Q: The target is an ArsR family transcriptional regulator from Tissierellia.

Target sequence: MIDIFKALGDENRMRLVNLLIHAELCVCEIEVMLDLNQSNISRHLKKLKDAGIISSSKDAQWIHYKISDKFINENGLLYNYLELEMQKDKILQGDLNRYMKYKNSNLNCQYIREDKDMVLEMIR

Starting binder: DEEEEEEEEILEILEEMMEEMDEVFEELEESKSPKEVLKEFSKEFKKSAVKYMKKLEKVDDDDDFSDFTLRFELKIMYFMFIEEFERRQREKQ

Backbone model:
Amino acid sequence: MIDIFKALGDENRMRLVNLLIHAELCVCEIEVMLDLNQSNISRHLKKLKDAGIISSSKDAQWIHYKISDKFINENGLLYNYLELEMQKDKILQGDLNRYMKYKNSNLNCQYIREDKDMVLEMIR
Amino acid sequence: DEEEEEEEEILEILEEMMEEMDEVFEELEESKSPKEVLKEFSKEFKKSAVKYMKKLEKVDDDDDFSDFTLRFELKIMYFMFIEEFERRQREKQ
């Protein structure tokens, strides 16, 4: 419980959680959606993972992150509360709008690896 | 590294509030019915939240996103206390 609270005590980690409530994403995808560098994002992902809020899996060559099934099962009321409260924030909704543009453009981690600036422009 | 120093200070303040509210909650549980515990705890939490929000605003920037994030953390803390209390009440049945 206290570890979960501490892990959520940062603006960028709140942005990460909000995205991962809606999608399973790799670090490259998170990087373009939040416009943060990979080392910063990796540090935040580690804190969220150590707190048991998110989990990772490897799919061929990419590591993907999602909200942990264990977290949802053990903290279902908190999970629902987070989803509802995060919908009220403009910055968090802006992040989701970029995700929706990304998804609707049929982009993926390979496109980001090949031309990150093009992806950033497409989801502005 | 400025982000890590600010984060650590914010966490220390939030931990201080959590310890204060944990003591308040224990005292109420010893003297009140479960229904009164929640009612009185909510009142005490609101008072403490005003006090600690002022401390947190001095550490963090005053922009709209930062203020929302800090208030969001206080809401999470409140929710965690209530959920833990209700879980313990279910276990007593």

A: The structures and binding effects discussed here are all computed estimates, unconfirmed by experiment.

Q: In binder helix 1, Glu3 only grazes target Asn12. What does E3V do?

A: Predicted binding is about the same, so the starting design remains the reference, the best so far. Val3 has no lasting target contact, suggesting that this position contributes little.

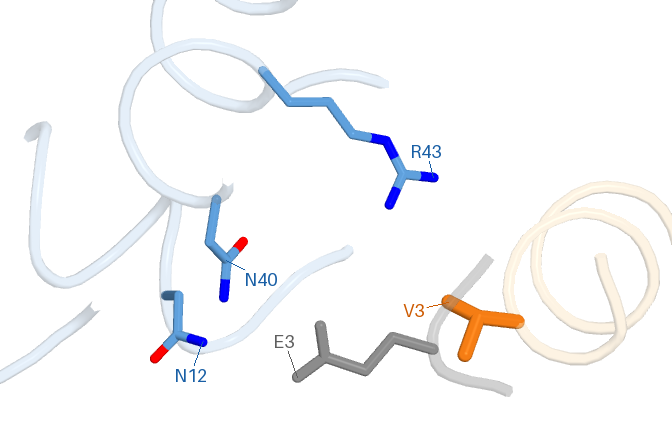
E3V, with the old side chain gray, the new one orange, and target Asn12, Asn40 and Arg43 blue. The close-ups each come from a single predicted structure, whose polar contacts are dashed; the text follows the consensus of the predictions, so the two can differ.

Q: Phe79, in binder helix 3, rests against target Leu77, Leu78 and Tyr81. How does F79S fare?

A: It ranks worse and is dropped. The mutant cannot be placed reliably on the target, but a small polar serine would probably leave that hydrophobic patch uncovered.

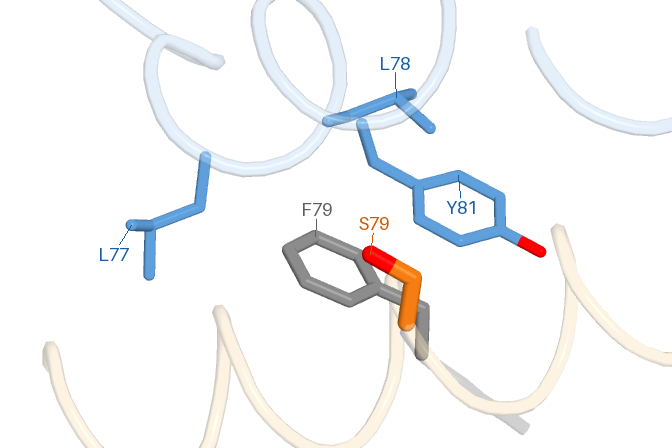
F79S beside target Leu77, Leu78 and Tyr81.

Q: Ser66, in binder helix 3, hydrogen-bonds to target Glu11. What about S66A?

A: The mutant ranks better and becomes the reference. Ala66 makes no stable contact, while binder Leu11 gains target Gly9, and binder Phe68 gains Gly9 and Asp10. Binder Asp63 and Phe65 part from target Glu11, so less repulsion between the two acids may outweigh the lost contacts.

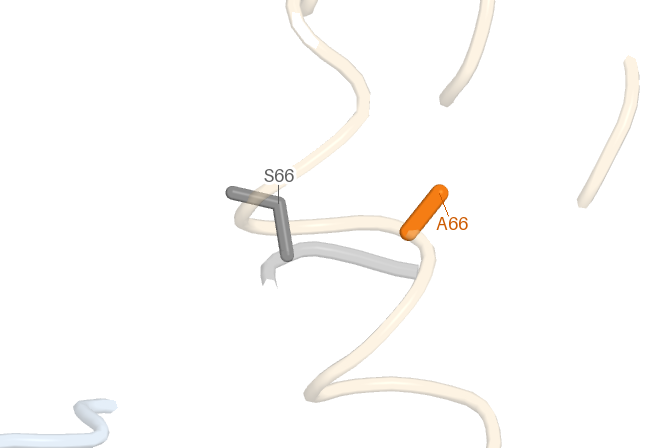
S66A, with the old binder overlaid on the new pose.

Q: F79L and E83D come together in binder helix 3, where Phe79 covers target Leu77, Leu78 and Tyr81, and Glu83 touches Leu77. What happens?

A: Predicted binding is stronger, and both edits are kept. The binder shifts, with Leu79 holding the same patch. Asp83 touches target Asn75 and Leu77 and hydrogen-bonds to the backbone of Gly76, Leu77 and Leu78. Its short acidic side chain plausibly caps the free amide groups at the start of that target helix, though neither edit is tested alone.

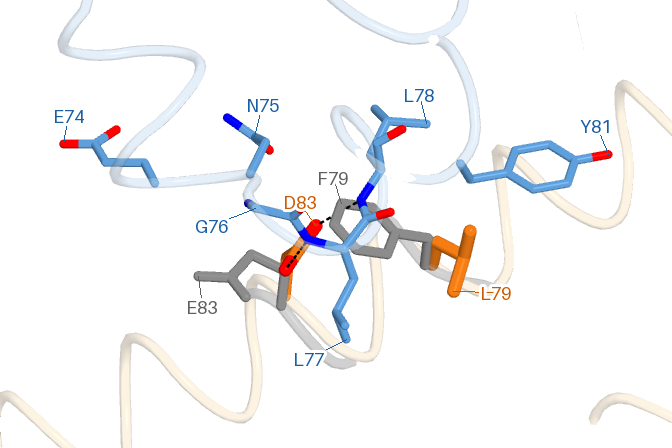
F79L and E83D near target Asn75, Gly76, Leu77, Leu78 and Tyr81, with the old binder overlaid on the new pose.

Q: Leu11, in binder helix 1, now just brushes target Phe5 and Gly9. How does L11M compare?

A: It outperforms the reference in silico and replaces it. Met11 settles against both residues, probably because its longer, flexible chain reaches the space that glycine leaves open. A salt bridge from binder Glu15 to target Lys6 is lost.

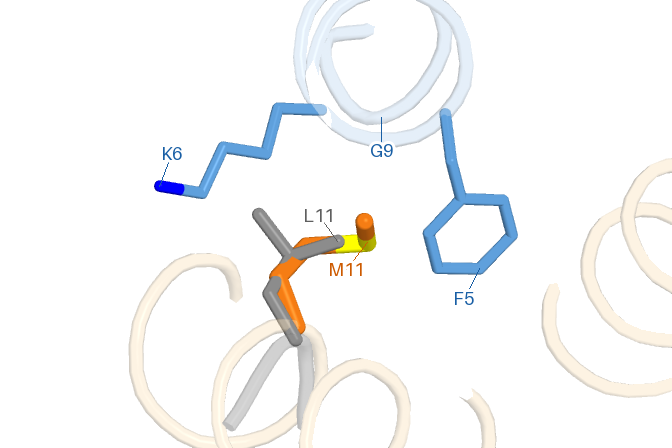
L11M with target Phe5, Lys6 and Gly9.

Q: In binder helix 1, Met11 meets target Phe5 and Gly9, and Met18 meets target Met1, Ile2 and Phe5. What comes of M11W with M18R?

A: The pair is predicted to be damaging, so both methionines stay. Trp11 adds target Lys6, while Arg18 forms a salt bridge with target Asp3 but gives up Met1 and Ile2. Either tryptophan's bulk or the lost hydrophobic packing could be responsible.

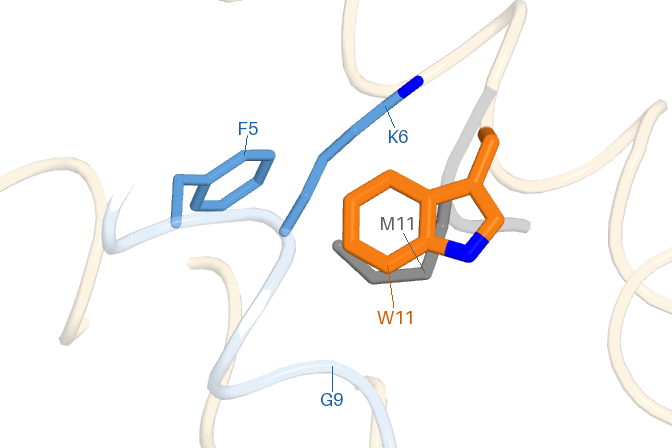
M11W with target Phe5, Lys6 and Gly9.

Q: And S42N, in binder helix 2, where the serine has no persistent target partner?

A: The ranking hardly moves, and the reference stands. Asn42 finds no partner either, as expected for a position outside the interface.

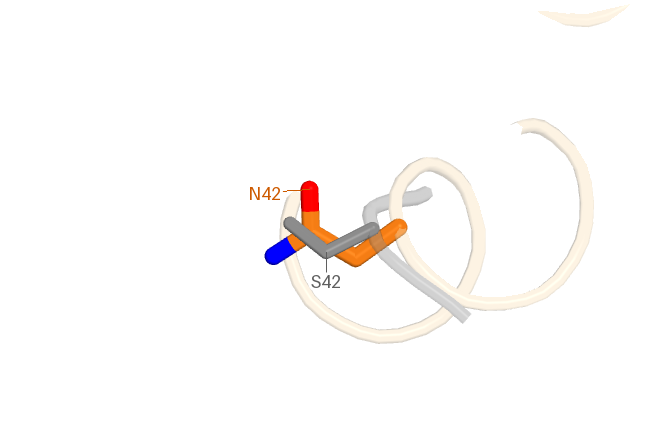
S42N, with no target residue near enough to show.

Q: Binder Leu14, in helix 1, touches target Phe5, and binder Phe81, in helix 3, touches target Met1. What do L14F and F81L do together?

A: Predicted binding is far weaker, and neither is kept. Both new residues retain their partners, while binder Met11 trades target Gly9 for Lys6 and binder Glu15 regains its salt bridge. A rigid ring at position 14 may disturb the fit around target Phe5, but F81L could share the blame.

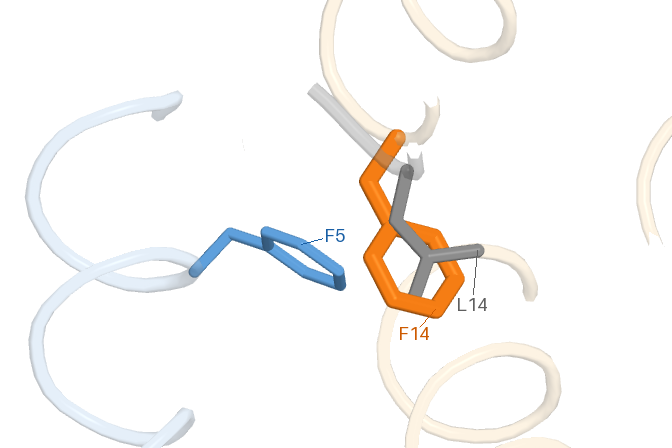
L14F against target Phe5.

Q: In binder helix 3, Phe72 lies against target Met14, Tyr81, Leu82 and Glu85, and Leu79 against target Leu77, Leu78 and Tyr81. How about F72L with L79M?

A: This mutant ranks far worse and is discarded. The pose shifts, and although Leu72 keeps the same neighbors, Met79 loses target Leu77 and binder Met11 loses target Gly9. A poorer fit across both binder helices seems likely, with the cost not traceable to one edit.

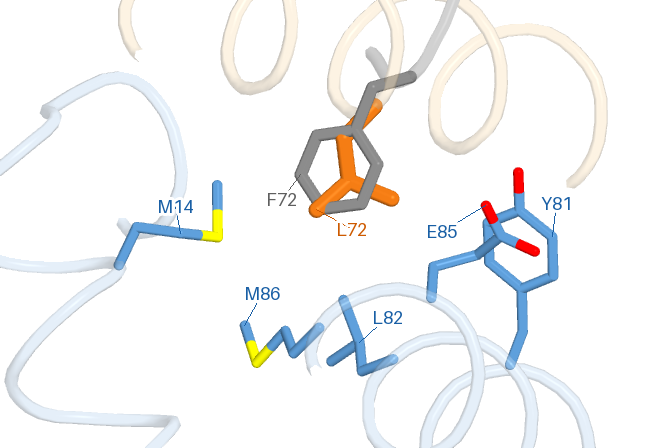
F72L among target Met14, Tyr81, Leu82, Glu85 and Met86.

Q: Binder Glu15, in helix 1, contacts target Ile2 and Lys6, and binder Met80, in helix 3, contacts target Met1, Ile4, Phe5 and Leu78. What follows from E15V with M80L?

A: The pair is predicted to be advantageous and enters the reference. Val15 keeps target Lys6, and Leu80 keeps target Ile4, Phe5 and Leu78. No contact is gained to explain the result, though these less flexible hydrophobic side chains may give up less freedom on binding.

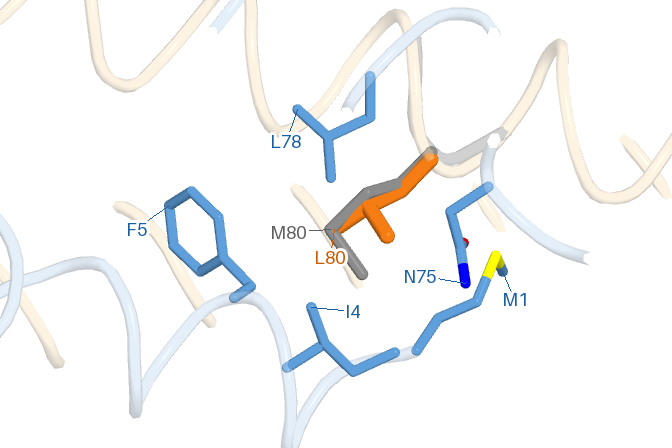
M80L among target Met1, Ile4, Phe5, Asn75 and Leu78.

Q: Glu73, in binder helix 3, leans on target Phe5. Does E73L matter?

A: It is predicted to be tolerated, without displacing the reference. Leu73 still meets Phe5, while binder Ile76 loses target Leu8. The charge at this position appears dispensable.

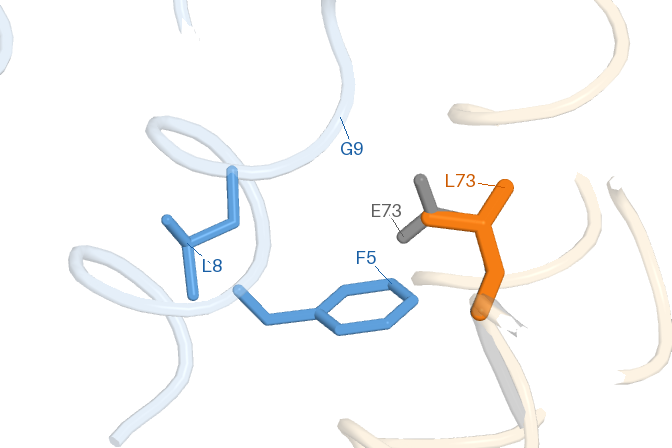
E73L near target Phe5, Leu8 and Gly9.

Q: What if E73L, beside target Phe5, is joined by K75M in the same helix, where binder Lys75 lies along target Tyr81?

A: The mutant ranks level with the reference and is not adopted. Both contacts persist, and binder Ile76 again loses target Leu8. Methionine probably offers the tyrosine ring much the same surface as lysine's hydrocarbon stem.

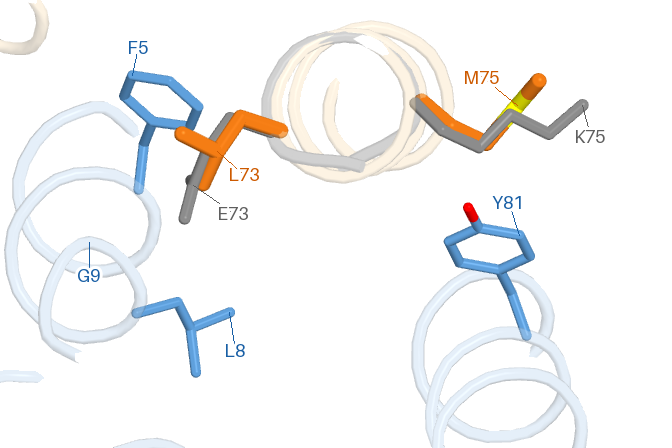
E73L and K75M with target Phe5, Leu8, Gly9 and Tyr81.

Q: Ile82, in binder helix 3, touches target Leu77. What is the effect of I82K?

A: Predicted binding is essentially unchanged, and Ile82 stays. Lysine also reaches Leu77, perhaps using its carbon chain while its charge remains in water.

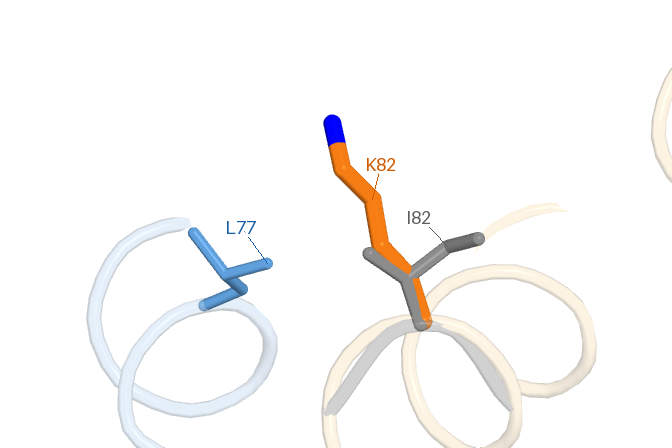
I82K beside target Leu77.

Q: How does L14V fare, given that Leu14 in binder helix 1 sits against target Phe5?

A: It underperforms in silico by a wide margin and is dropped. Val14 still touches Phe5, but binder Met11 loses target Gly9 and binder Val15 loses target Lys6. Valine is shorter and less suited to helices. Since the mutant carrying the larger phenylalanine also suffers, leucine's particular shape seems to matter.

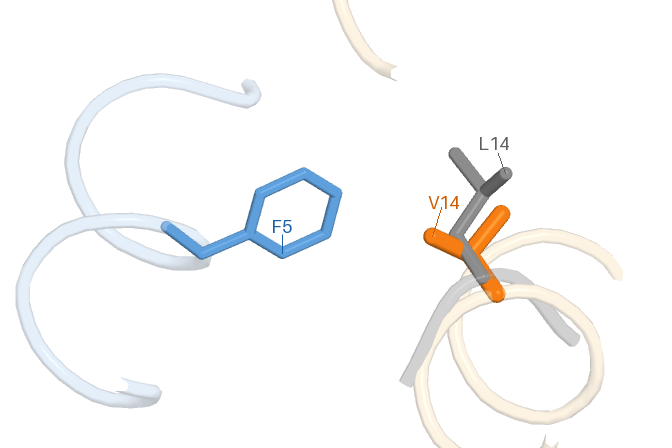
L14V against target Phe5.

Q: Binder Asp1, at the chain's tip, has no regular target contact, while Phe72 in helix 3 meets target Met14, Tyr81, Leu82 and Glu85. What about D1N with F72Q?

A: The ranking is about the same, so the reference holds. Asn1 stays free, Gln72 retains only target Tyr81, and binder Met11 loses target Gly9. The contacts do not explain why this costs so little, but the ring at position 72 is apparently not essential here.

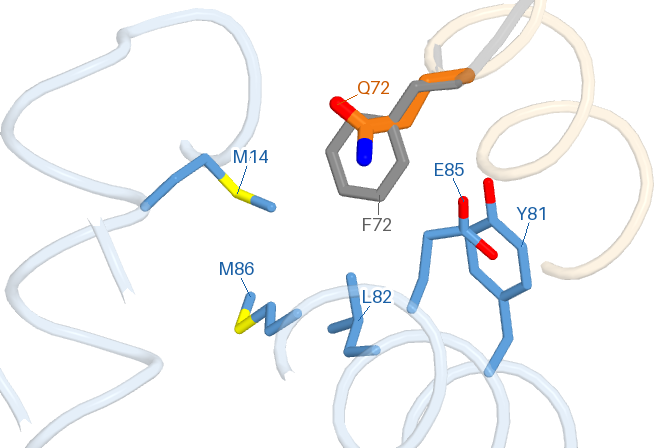
F72Q among target Met14, Tyr81, Leu82, Glu85 and Met86.

Q: In binder helix 3, Lys75 contacts target Tyr81 and Ile82 contacts target Leu77. How does K75M with I82M compare?

A: The pair is predicted to be tolerated but is not carried forward. Met75 keeps Tyr81, Met82 only skims Leu77, and binder Arg87 no longer rests on target Glu74. Both edited positions look permissive.

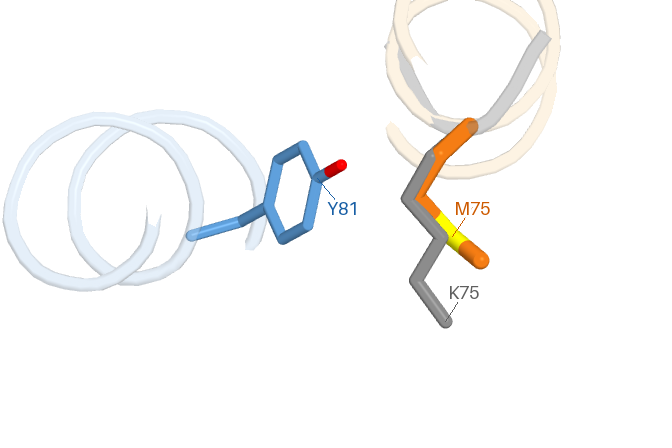
K75M beside target Tyr81.

Q: Arg90, in binder helix 3, makes glancing contact with target Asn73. What does R90H do?

A: Predicted binding stays level, and the reference is retained. His90 has no consistent partner, suggesting that the original contact adds little.

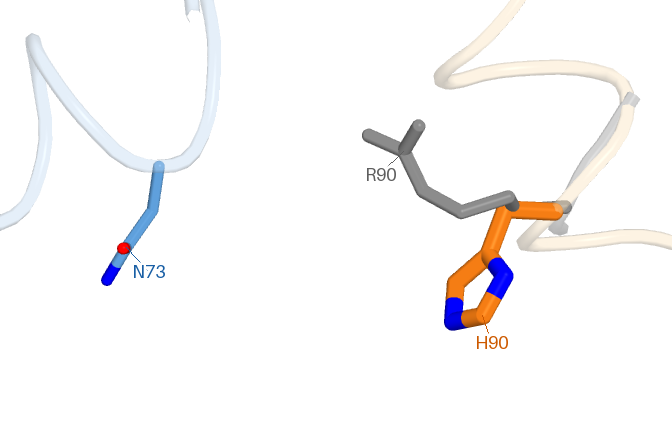
R90H near target Asn73.

Q: Which design is best overall?

A: The reference carrying L11M, E15V, S66A, F79L, M80L and E83D. It ranks far better than the start, and its interface is predicted with confidence.

Its sequence: DEEEEEEEEIMEILVEMMEEMDEVFEELEESKSPKEVLKEFSKEFKKSAVKYMKKLEKVDDDDDFADFTLRFELKIMYLLFIDEFERRQREKQ

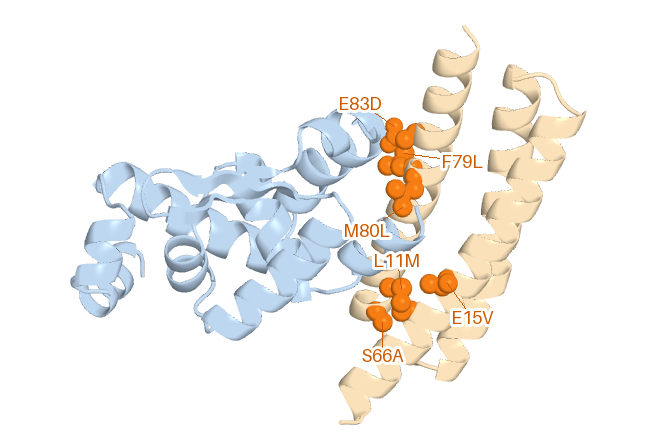
The final complex, with the target pale blue, the binder pale orange, and side chains that differ from the start as orange spheres.

Q: What does this target want from a binder?

A: The predictions favor closely fitted hydrophobic side chains on binder helices 1 and 3. Binder Met11, Leu14, Met18, Met77 and Leu80 surround target Phe5, with the clearest evidence for methionine at 11 and leucine at 14, and binder Val15 lies nearby on target Lys6. Binder Ile76 and Leu79 cover the patch around target Leu78, while binder Asp83 hydrogen-bonds to the adjoining backbone. At binder position 66, alanine is favored over serine.

The predictions argue against valine at binder position 14 and serine at 79, and against the pairs M11W with M18R, L14F with F81L, and F72L with L79M. Binder positions 3, 42, 73, 75, 82 and 90 accept the edits tried without gain. Across these mutants, modelled binding seems to depend more on side-chain fit than on added bulk or salt bridges.